The starting design was a 125-residue nanobody set against a His/Gly/Thr/Pro-type tRNA ligase C-terminal domain-containing protein from Gammaproteobacteria.

Target sequence: MLPEWIHPLPVAIATVDESVINYADTLVDLLRLADLHVLTDHSNSSVARKIKRFHQMKIPNILLVGEQEMKTHQVALRRGKSVTTIEKTKLVEQLLAYRNV

Starting nanobody: EVQLVESGGGLVQPGGSLRLSCAASGVTFSNYIMGWFRQAPGKGREFVATHLSGNLGGRTNYADSVKGRFTISRDNAGNSVYLQMNSLRAEDTAVYYCLFFPLGDSPGDDFVKYWGQGTQVTVSS

Modelled complex:
Amino acid sequence: MLPEWIHPLPVAIATVDESVINYADTLVDLLRLADLHVLTDHSNSSVARKIKRFHQMKIPNILLVGEQEMKTHQVALRRGKSVTTIEKTKLVEQLLAYRNV
Amino acid sequence: EVQLVESGGGLVQPGGSLRLSCAASGVTFSNYIMGWFRQAPGKGREFVATHLSGNLGGRTNYADSVKGRFTISRDNAGNSVYLQMNSLRAEDTAVYYCLFFPLGDSPGDDFVKYWGQGTQVTVSS
């Protein structure tokens, strides 16, 4: 995993399907206002394919958003093999903590 | 509720400077973003600059079109945000809106942006 300060796109967001695109876009807006570069994949490709693409691009933080995350106000954060569910209100703080490492 | 009052707009020649101010009242959130957007006639609102609250490291972010010319800052109390605009160009002509964006302290809080009424900046020879 490359240090985040080197990577031009430190965050990517993959949506499970089109029903959560609006929710994902609110997260994108939030992250960009917090000076985090964000790449989105709202296509109807499988989640596994989206994750593989982002991993090949060496993006350190991959956010997964599905209907369950939307309904519970959460996001799944993937870093390498680790996946953690984070409340949307803590997302910026958590990502900035990783950026400072 | 949160209320935002902008000031400092006006008419200025190209190459000139202005300093915008935004005073916030009713702020009780510990995690938030303050900043500035602008809207030129017939266009949508565009991002200018943001300043994160101190507990988020006090980070700043700028649109590429204003980097090196504009500086966002906050007062010590955090209730006011300022935009120092130097080397102004005709393309900077717009209504400038103050943003207050609380990130919520509890699960289930809806993220709601608060906007001021705007202050006009006109750059014309």
């Amino acid at each position: 995993m490359l240090p985040e300060w080197i990577h031009p796109l430190p965050v990517a967001i993959a949506t499970v399907d089109e029903s959560v695109i609006n929710y994902a876009d609110t997260l994108v807006d939030l992250l960009r206002l917090a000076d985090l570069h964000v790449l989105t994949d709202h296509s109807n490709s499988s989640v596994a394919r989206k994750i593989k693409r982002f991993h090949q691009m060496k993006i350190p933080n991959i956010l997964l958003v599905g209907e369950q995350e939307m309904k519970t106000h959460q996001v799944a954060l993937r870093r390498g093999k680790s996946v953690t569910t984070i409340e949307k209100t803590k997302l910026v703080e958590q990502l900035l903590a990783y950026r400072n490492v | 509720e949160v209320q935002l009052v902008e000031s400092g707009g006006g008419l200025v020649q190209p190459g000139g400077s202005l300093r915008l101010s935004c005073a916030a009242s009713g702020v009780t959130f510990s995690n938030y973003i303050m900043g500035w957007f602008r809207q030129a006639p017939g266009k949508g609102r565009e991002f200018v600059a943001t300043h994160l609250s101190g507990n988020l490291g006090g980070r700043t972010n700028y649109a590429d079109s204003v980097k090196g010319r504009f500086t966002i800052s906050r007062d010590n109390a955090g209730n006011s945000v300022y935009l120092q605009m130097n080397s102004l160009r005709a393309e900077d002509t717009a209504v400038y809106y103050c943003l207050f964006f609380p990130l919520g302290d509890s699960p289930g809080d809806d993220f709601v942006k608060y906007w001021g009424q705007g202050t006009q900046v006109t750059v014309s020879s």

Residues are numbered sequentially along each chain, not by an antibody scheme. All structures and outcomes were computed, and nothing was measured in the laboratory.

The binder gathered I33, F37, F47, T50, L99 and F101 around the target's helical L33. Its CDR2 loop reached target A34, D35, E93 and L96, while CDR3 lay against target D29, L30 and E87 through T89. Each candidate was compared with the baseline, the best design up to that point.

## Candidate 1: positions 50 and 107

With T to W at position 50 and P to V at position 107, the binder was predicted to hold the target more weakly than the baseline did. Binder T50 had packed against target L33 and hydrogen-bonded to its backbone, while P107 had rested on target E87. No reliable pose emerged. Tryptophan may have crowded L33, but the edits were not tested separately.

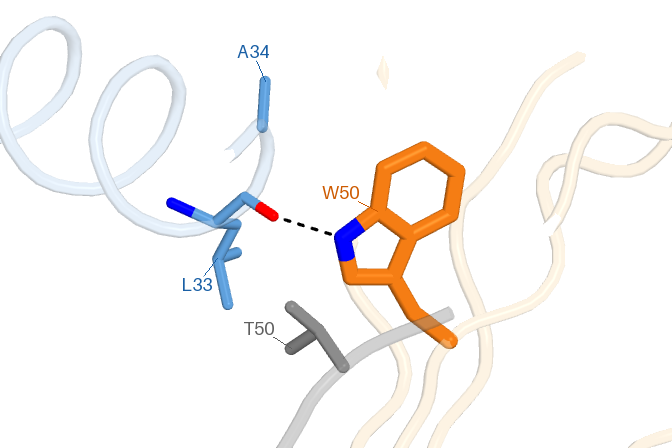
T to W at position 50 near target L33 and A34, with the old side chain gray, the new one orange and target residues blue. Here and below, any dashes link polar atoms that lie close in one sampled model; the discussion ignores those that don't recur across predictions.

## Candidate 2: position 52

Changing L to N at position 52 lowered predicted binding. This CDR2 leucine had covered target A34, and the variant could not be placed with confidence. A polar amide was probably a poor partner for alanine's methyl group.

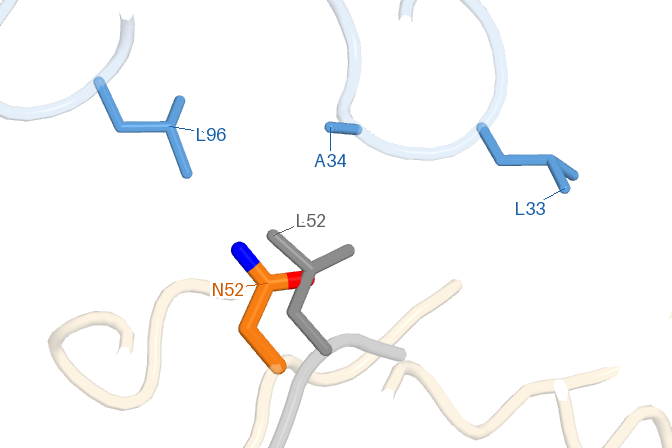
L to N at position 52, beside target L33, A34 and L96.

## Candidate 3: position 52

For L to G at position 52, predicted binding deteriorated, again without a dependable pose. Glycine left no side chain to cover target A34, suggesting that the site needed nonpolar bulk.

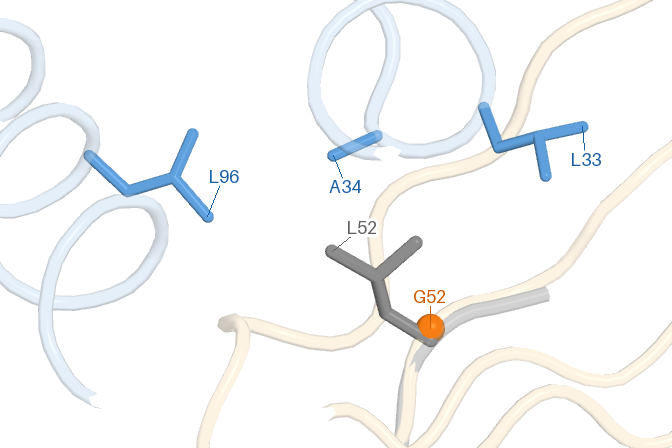
L to G at position 52, beside target L33, A34 and L96.

## Candidate 4: position 59

Carrying R to Q at position 59, the binder roughly matched the baseline in predicted binding. In CDR2, R59 had formed a salt bridge with target D35 and packed on L96 and R99, close to the latter's positive charge. Glutamine instead hydrogen-bonded to target R99, while binder F47, T50 and L52 lost packing on target L33 and A34. Relief of charge repulsion may have offset the losses. The edit was not kept.

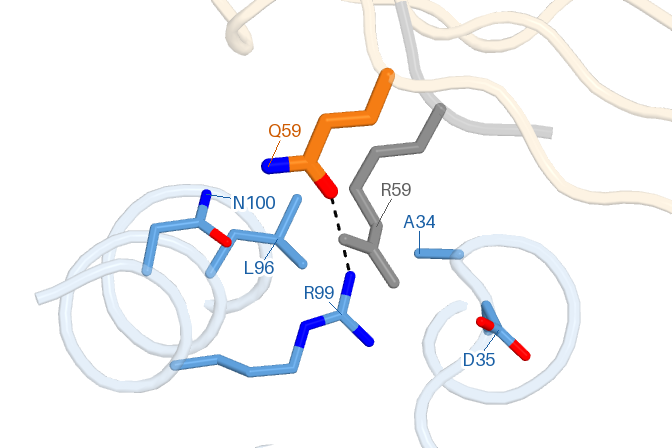
R to Q at position 59, with target D35, L96 and R99.

## Candidate 5: positions 103 and 111

Making L to M at position 103 and F to R at position 111 reduced predicted binding. Both original CDR3 residues had packed on target L30, and F111 also on K88 and T89. The new pose was uncertain. Arginine may have been unwelcome beside the positive K88, though either edit could have been responsible.

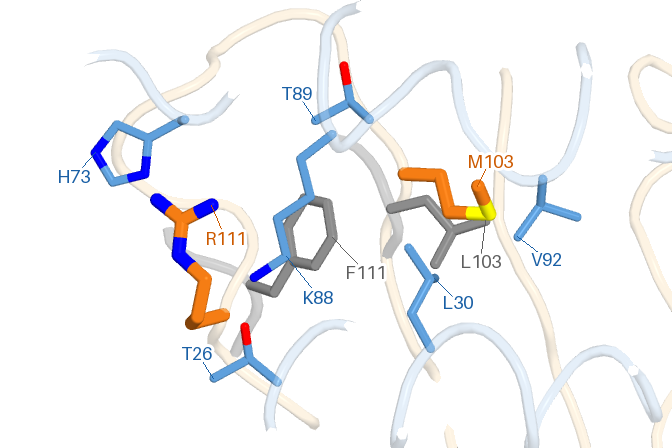
L to M at position 103 and F to R at position 111, near target L30, K88 and T89.

## Candidate 6: positions 52 and 111

The result for L to S at position 52 with F to Y at position 111 was poorer predicted binding and no trustworthy pose. Serine offered target A34 little nonpolar surface, consistent with the earlier edits there. The effect of tyrosine's hydroxyl near target L30 and K88 could not be separated out.

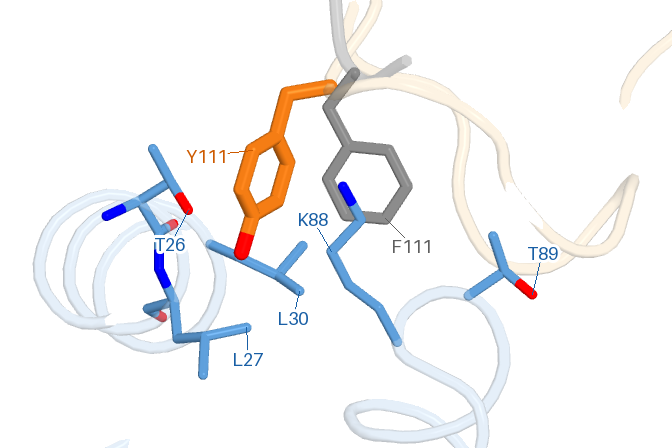
F to Y at position 111, near target L30, K88 and T89.

## Candidate 7: position 108

With G to N at position 108, the modelled interaction was about as strong as the baseline's. Both residues only grazed H73 in a target loop, so this CDR3 position seemed peripheral. Glycine was retained.

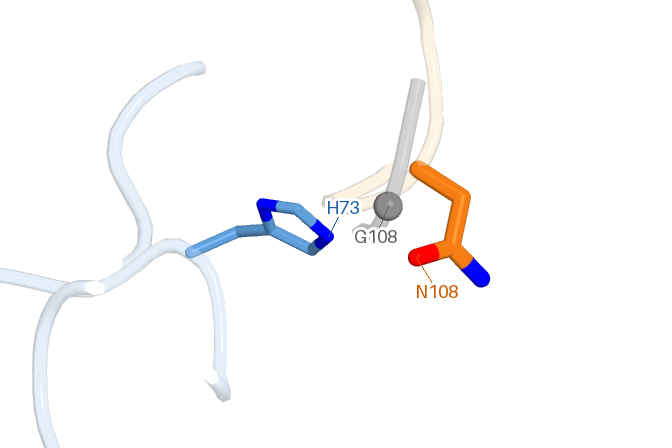
G to N at position 108, beside target H73.

## Candidate 8: positions 56 and 106

Introducing L to F at position 56 and S to G at position 106 brought predicted binding down. Binder L56 had packed against target E93, and S106 had just brushed target T89. A bulkier ring or a looser CDR3 might have been the cause, but no reliable pose was available to tell.

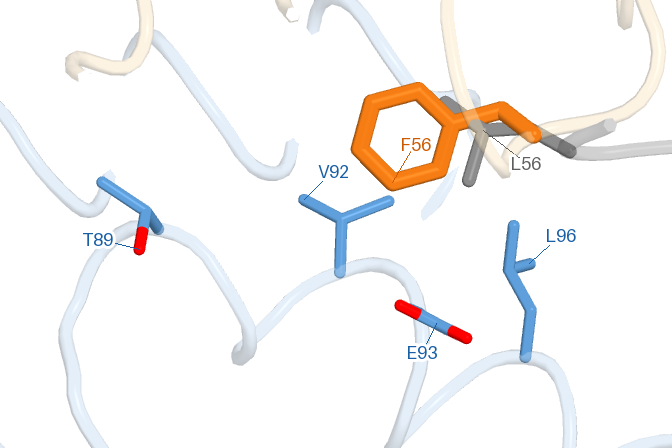
L to F at position 56, with target T89, V92, E93 and L96.

## Candidate 9: positions 33 and 109

For I to V at position 33 with D to N at position 109, predicted binding worsened and the pose became uncertain. In CDR1, I33 had covered target L33 and A34, which the shorter valine might reach less well. Binder D109 had made a backbone hydrogen bond to target K88, and asparagine also removed a negative charge near that lysine.

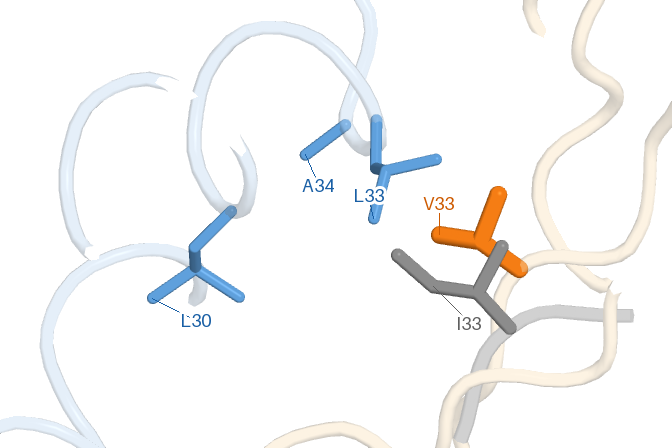
I to V at position 33, against target L30, L33 and A34.

## Candidate 10: position 99

Carrying L to S at position 99, the binder had a weaker predicted interaction and no well-defined pose. This CDR3 leucine had helped enclose target L33, and a small polar serine probably left a gap in that hydrophobic enclosure.

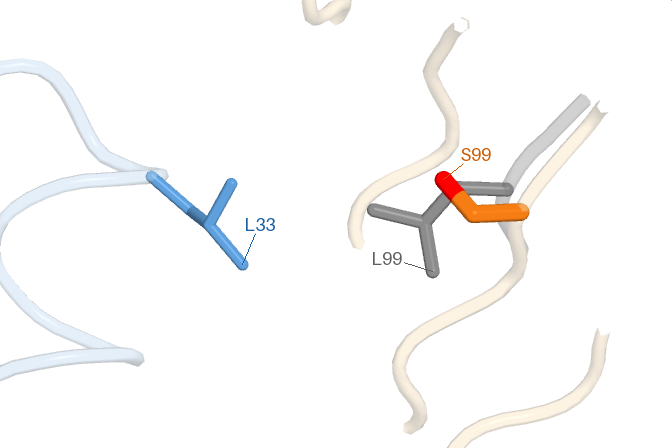
L to S at position 99, beside target L33.

## Candidate 11: position 29

Changing F to S at position 29 raised predicted binding. Neither residue at this CDR1 position kept steady contact with the target, and the backbone hydrogen bond from binder D109 to target K88 disappeared. The contacts did not explain the gain. This candidate became the baseline.

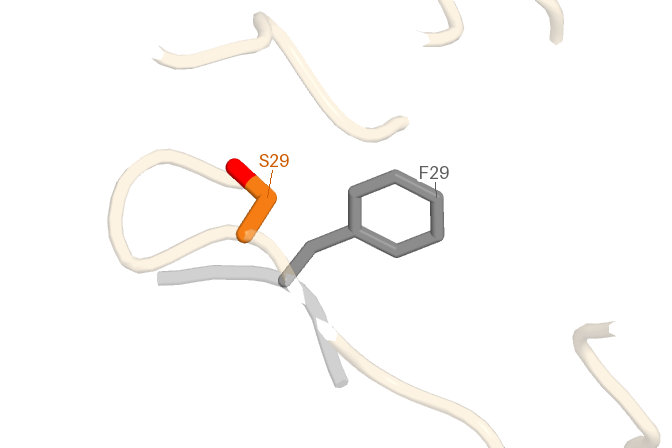
F to S at position 29, with no target residue near enough to draw.

## Candidate 12: position 111

For F to G at position 111, predicted binding improved greatly. Phenylalanine had packed on target L30 and K88, whereas glycine only skimmed T26 and D29, and the binder shifted. Its N31 and L56 gained packing on target T89, and L52 on V92, while L56 left target E93 and P107 left E87.

The ring had perhaps prevented a better seating, which would also fit the lack of benefit from the candidates with bulky arginine or tyrosine there. The edit joined S29 in the baseline.

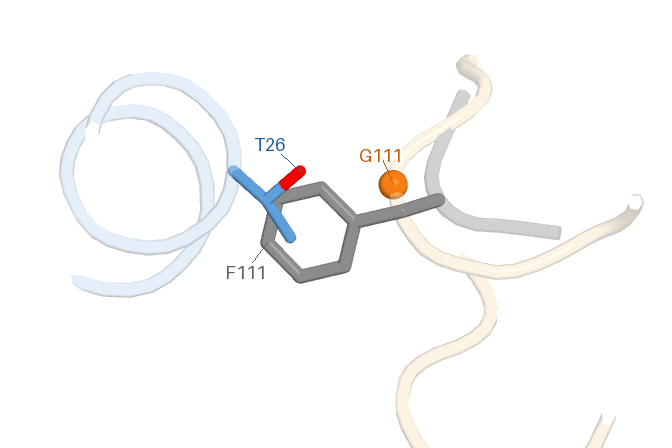
F to G at position 111 near target T26, with the old binder laid onto the new pose.

## Candidate 13: positions 101 and 103

With F to I at position 101 and L to D at position 103, the predicted interaction was far weaker than the baseline's, and no credible pose remained. Binder F101 had spanned target D29, L30 and L33, and L103 had packed on L30 and K88. Losing the ring and placing a charge against L30 probably disrupted this largely nonpolar patch, though each edit's share was unknown.

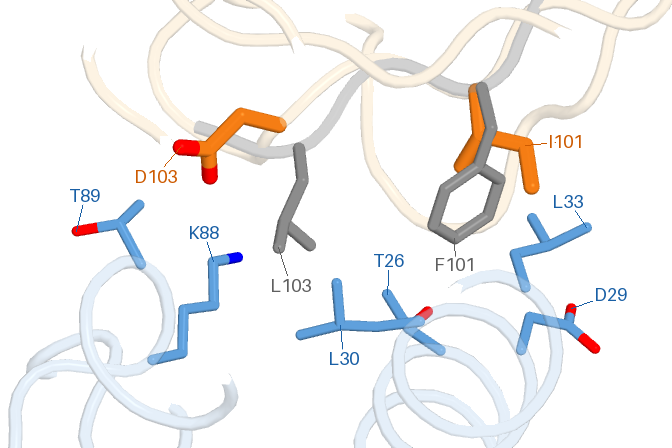
F to I at position 101 and L to D at position 103, laid onto the earlier pose near target D29, L30, L33 and K88.

## Candidate 14: positions 55 and 107

Making N to G at position 55 and P to N at position 107 increased predicted binding. Binder position 55 only grazed target T89 and K90 before and after, and position 107 had no steady contact either way. The contacts offered no explanation, and neither edit could be credited alone. Both entered the baseline.

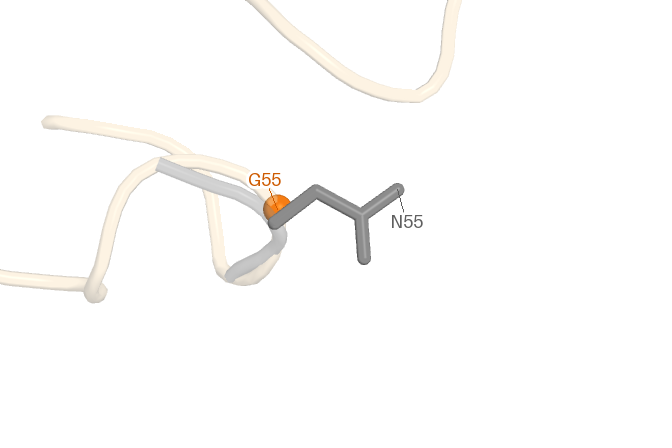
N to G at position 55, with no target residue near enough to draw.

## Candidate 15: positions 52 and 56

For L to I at position 52 with L to V at position 56, predicted binding deteriorated sharply. Binder L52 had bridged target A34 and V92, but isoleucine packed only on V92, and V56 lost leucine's contact with target T89. Binder L103 also left target K88, although F47 gained packing on D35. Side chains branching close to the backbone apparently lacked leucine's reach.

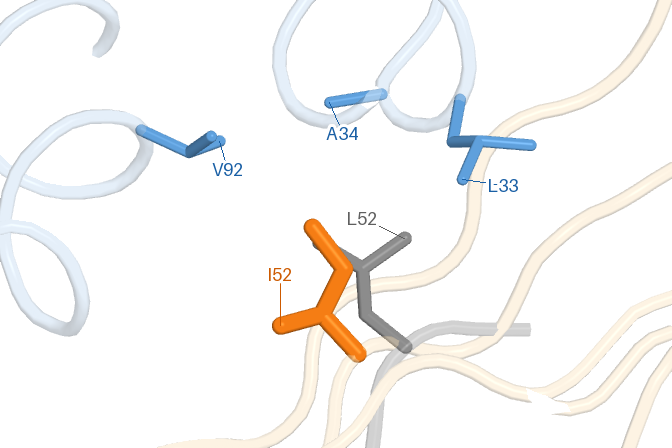
L to I at position 52 in the paired edit, with target L33, A34 and V92.

## Candidate 16: position 52

Carrying L to I at position 52 alone, the binder was predicted to bind more weakly than the baseline. Isoleucine kept target A34 but lost V92, and binder N31 left target T89. Shape therefore seemed to matter as well as hydrophobicity. The smaller decline suggested that V56 had added to the preceding candidate's loss.

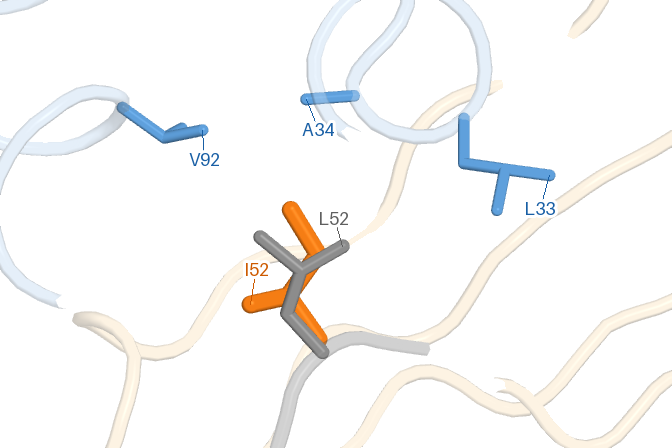
L to I at position 52 alone, with target L33, A34 and V92.

## Candidate 17: positions 52 and 101

Introducing L to H at position 52 and F to R at position 101 drove predicted binding far down, leaving no dependable pose. Polar histidine replaced the bridge between target A34 and V92, and charged arginine replaced the ring over target D29, L30 and L33. Any attraction to D29 seemingly failed to repay the lost nonpolar packing.

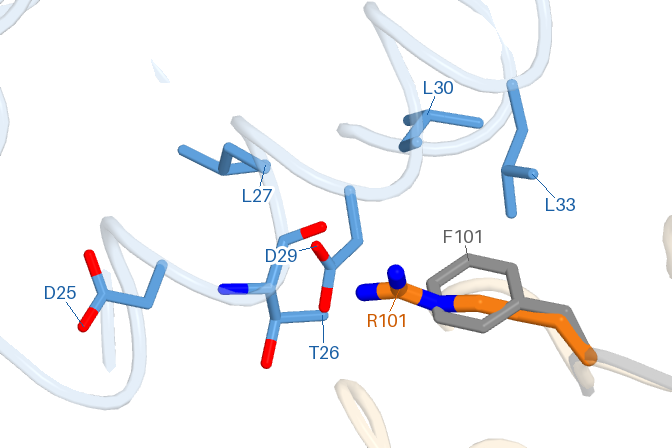
F to R at position 101, laid onto the earlier pose near target D29, L30 and L33.

## The resulting design

Candidate 14 was the best overall, carrying F to S at position 29, N to G at position 55, P to N at position 107 and F to G at position 111. Its predicted binding far exceeded the starting design's, although the interface was modelled with only moderate confidence.

Final nanobody: EVQLVESGGGLVQPGGSLRLSCAASGVTSSNYIMGWFRQAPGKGREFVATHLSGGLGGRTNYADSVKGRFTISRDNAGNSVYLQMNSLRAEDTAVYYCLFFPLGDSNGDDGVKYWGQGTQVTVSS

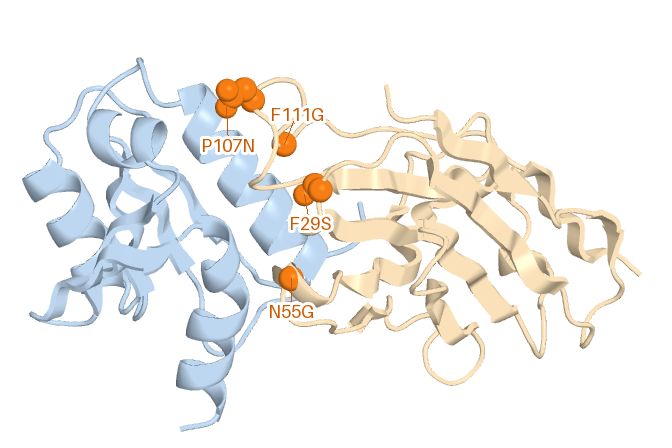
The final complex, with the target pale blue, the binder pale orange and side chains that differ from the start as orange spheres.

## What the target wanted

The predictions favored a hydrophobic enclosure for target L30 and L33, built from binder I33, F37, L99, F101 and L103, with T50 hydrogen-bonding to the backbone of target L33. They favored leucine at binder position 52 to bridge target A34 and V92, and probably at position 56 to reach T89. Around this core, binder D110 formed a salt bridge with target K88, and K113 with target D29, though neither was tested by an edit.

Glycine at binder position 111 gave the largest predicted gain, apparently by making room, while positions 59 and 108 tolerated the neutral amides tried. The edits to avoid were those that shortened, reshaped or added polarity to the hydrophobic core, with the clearest evidence at binder positions 52 and 99.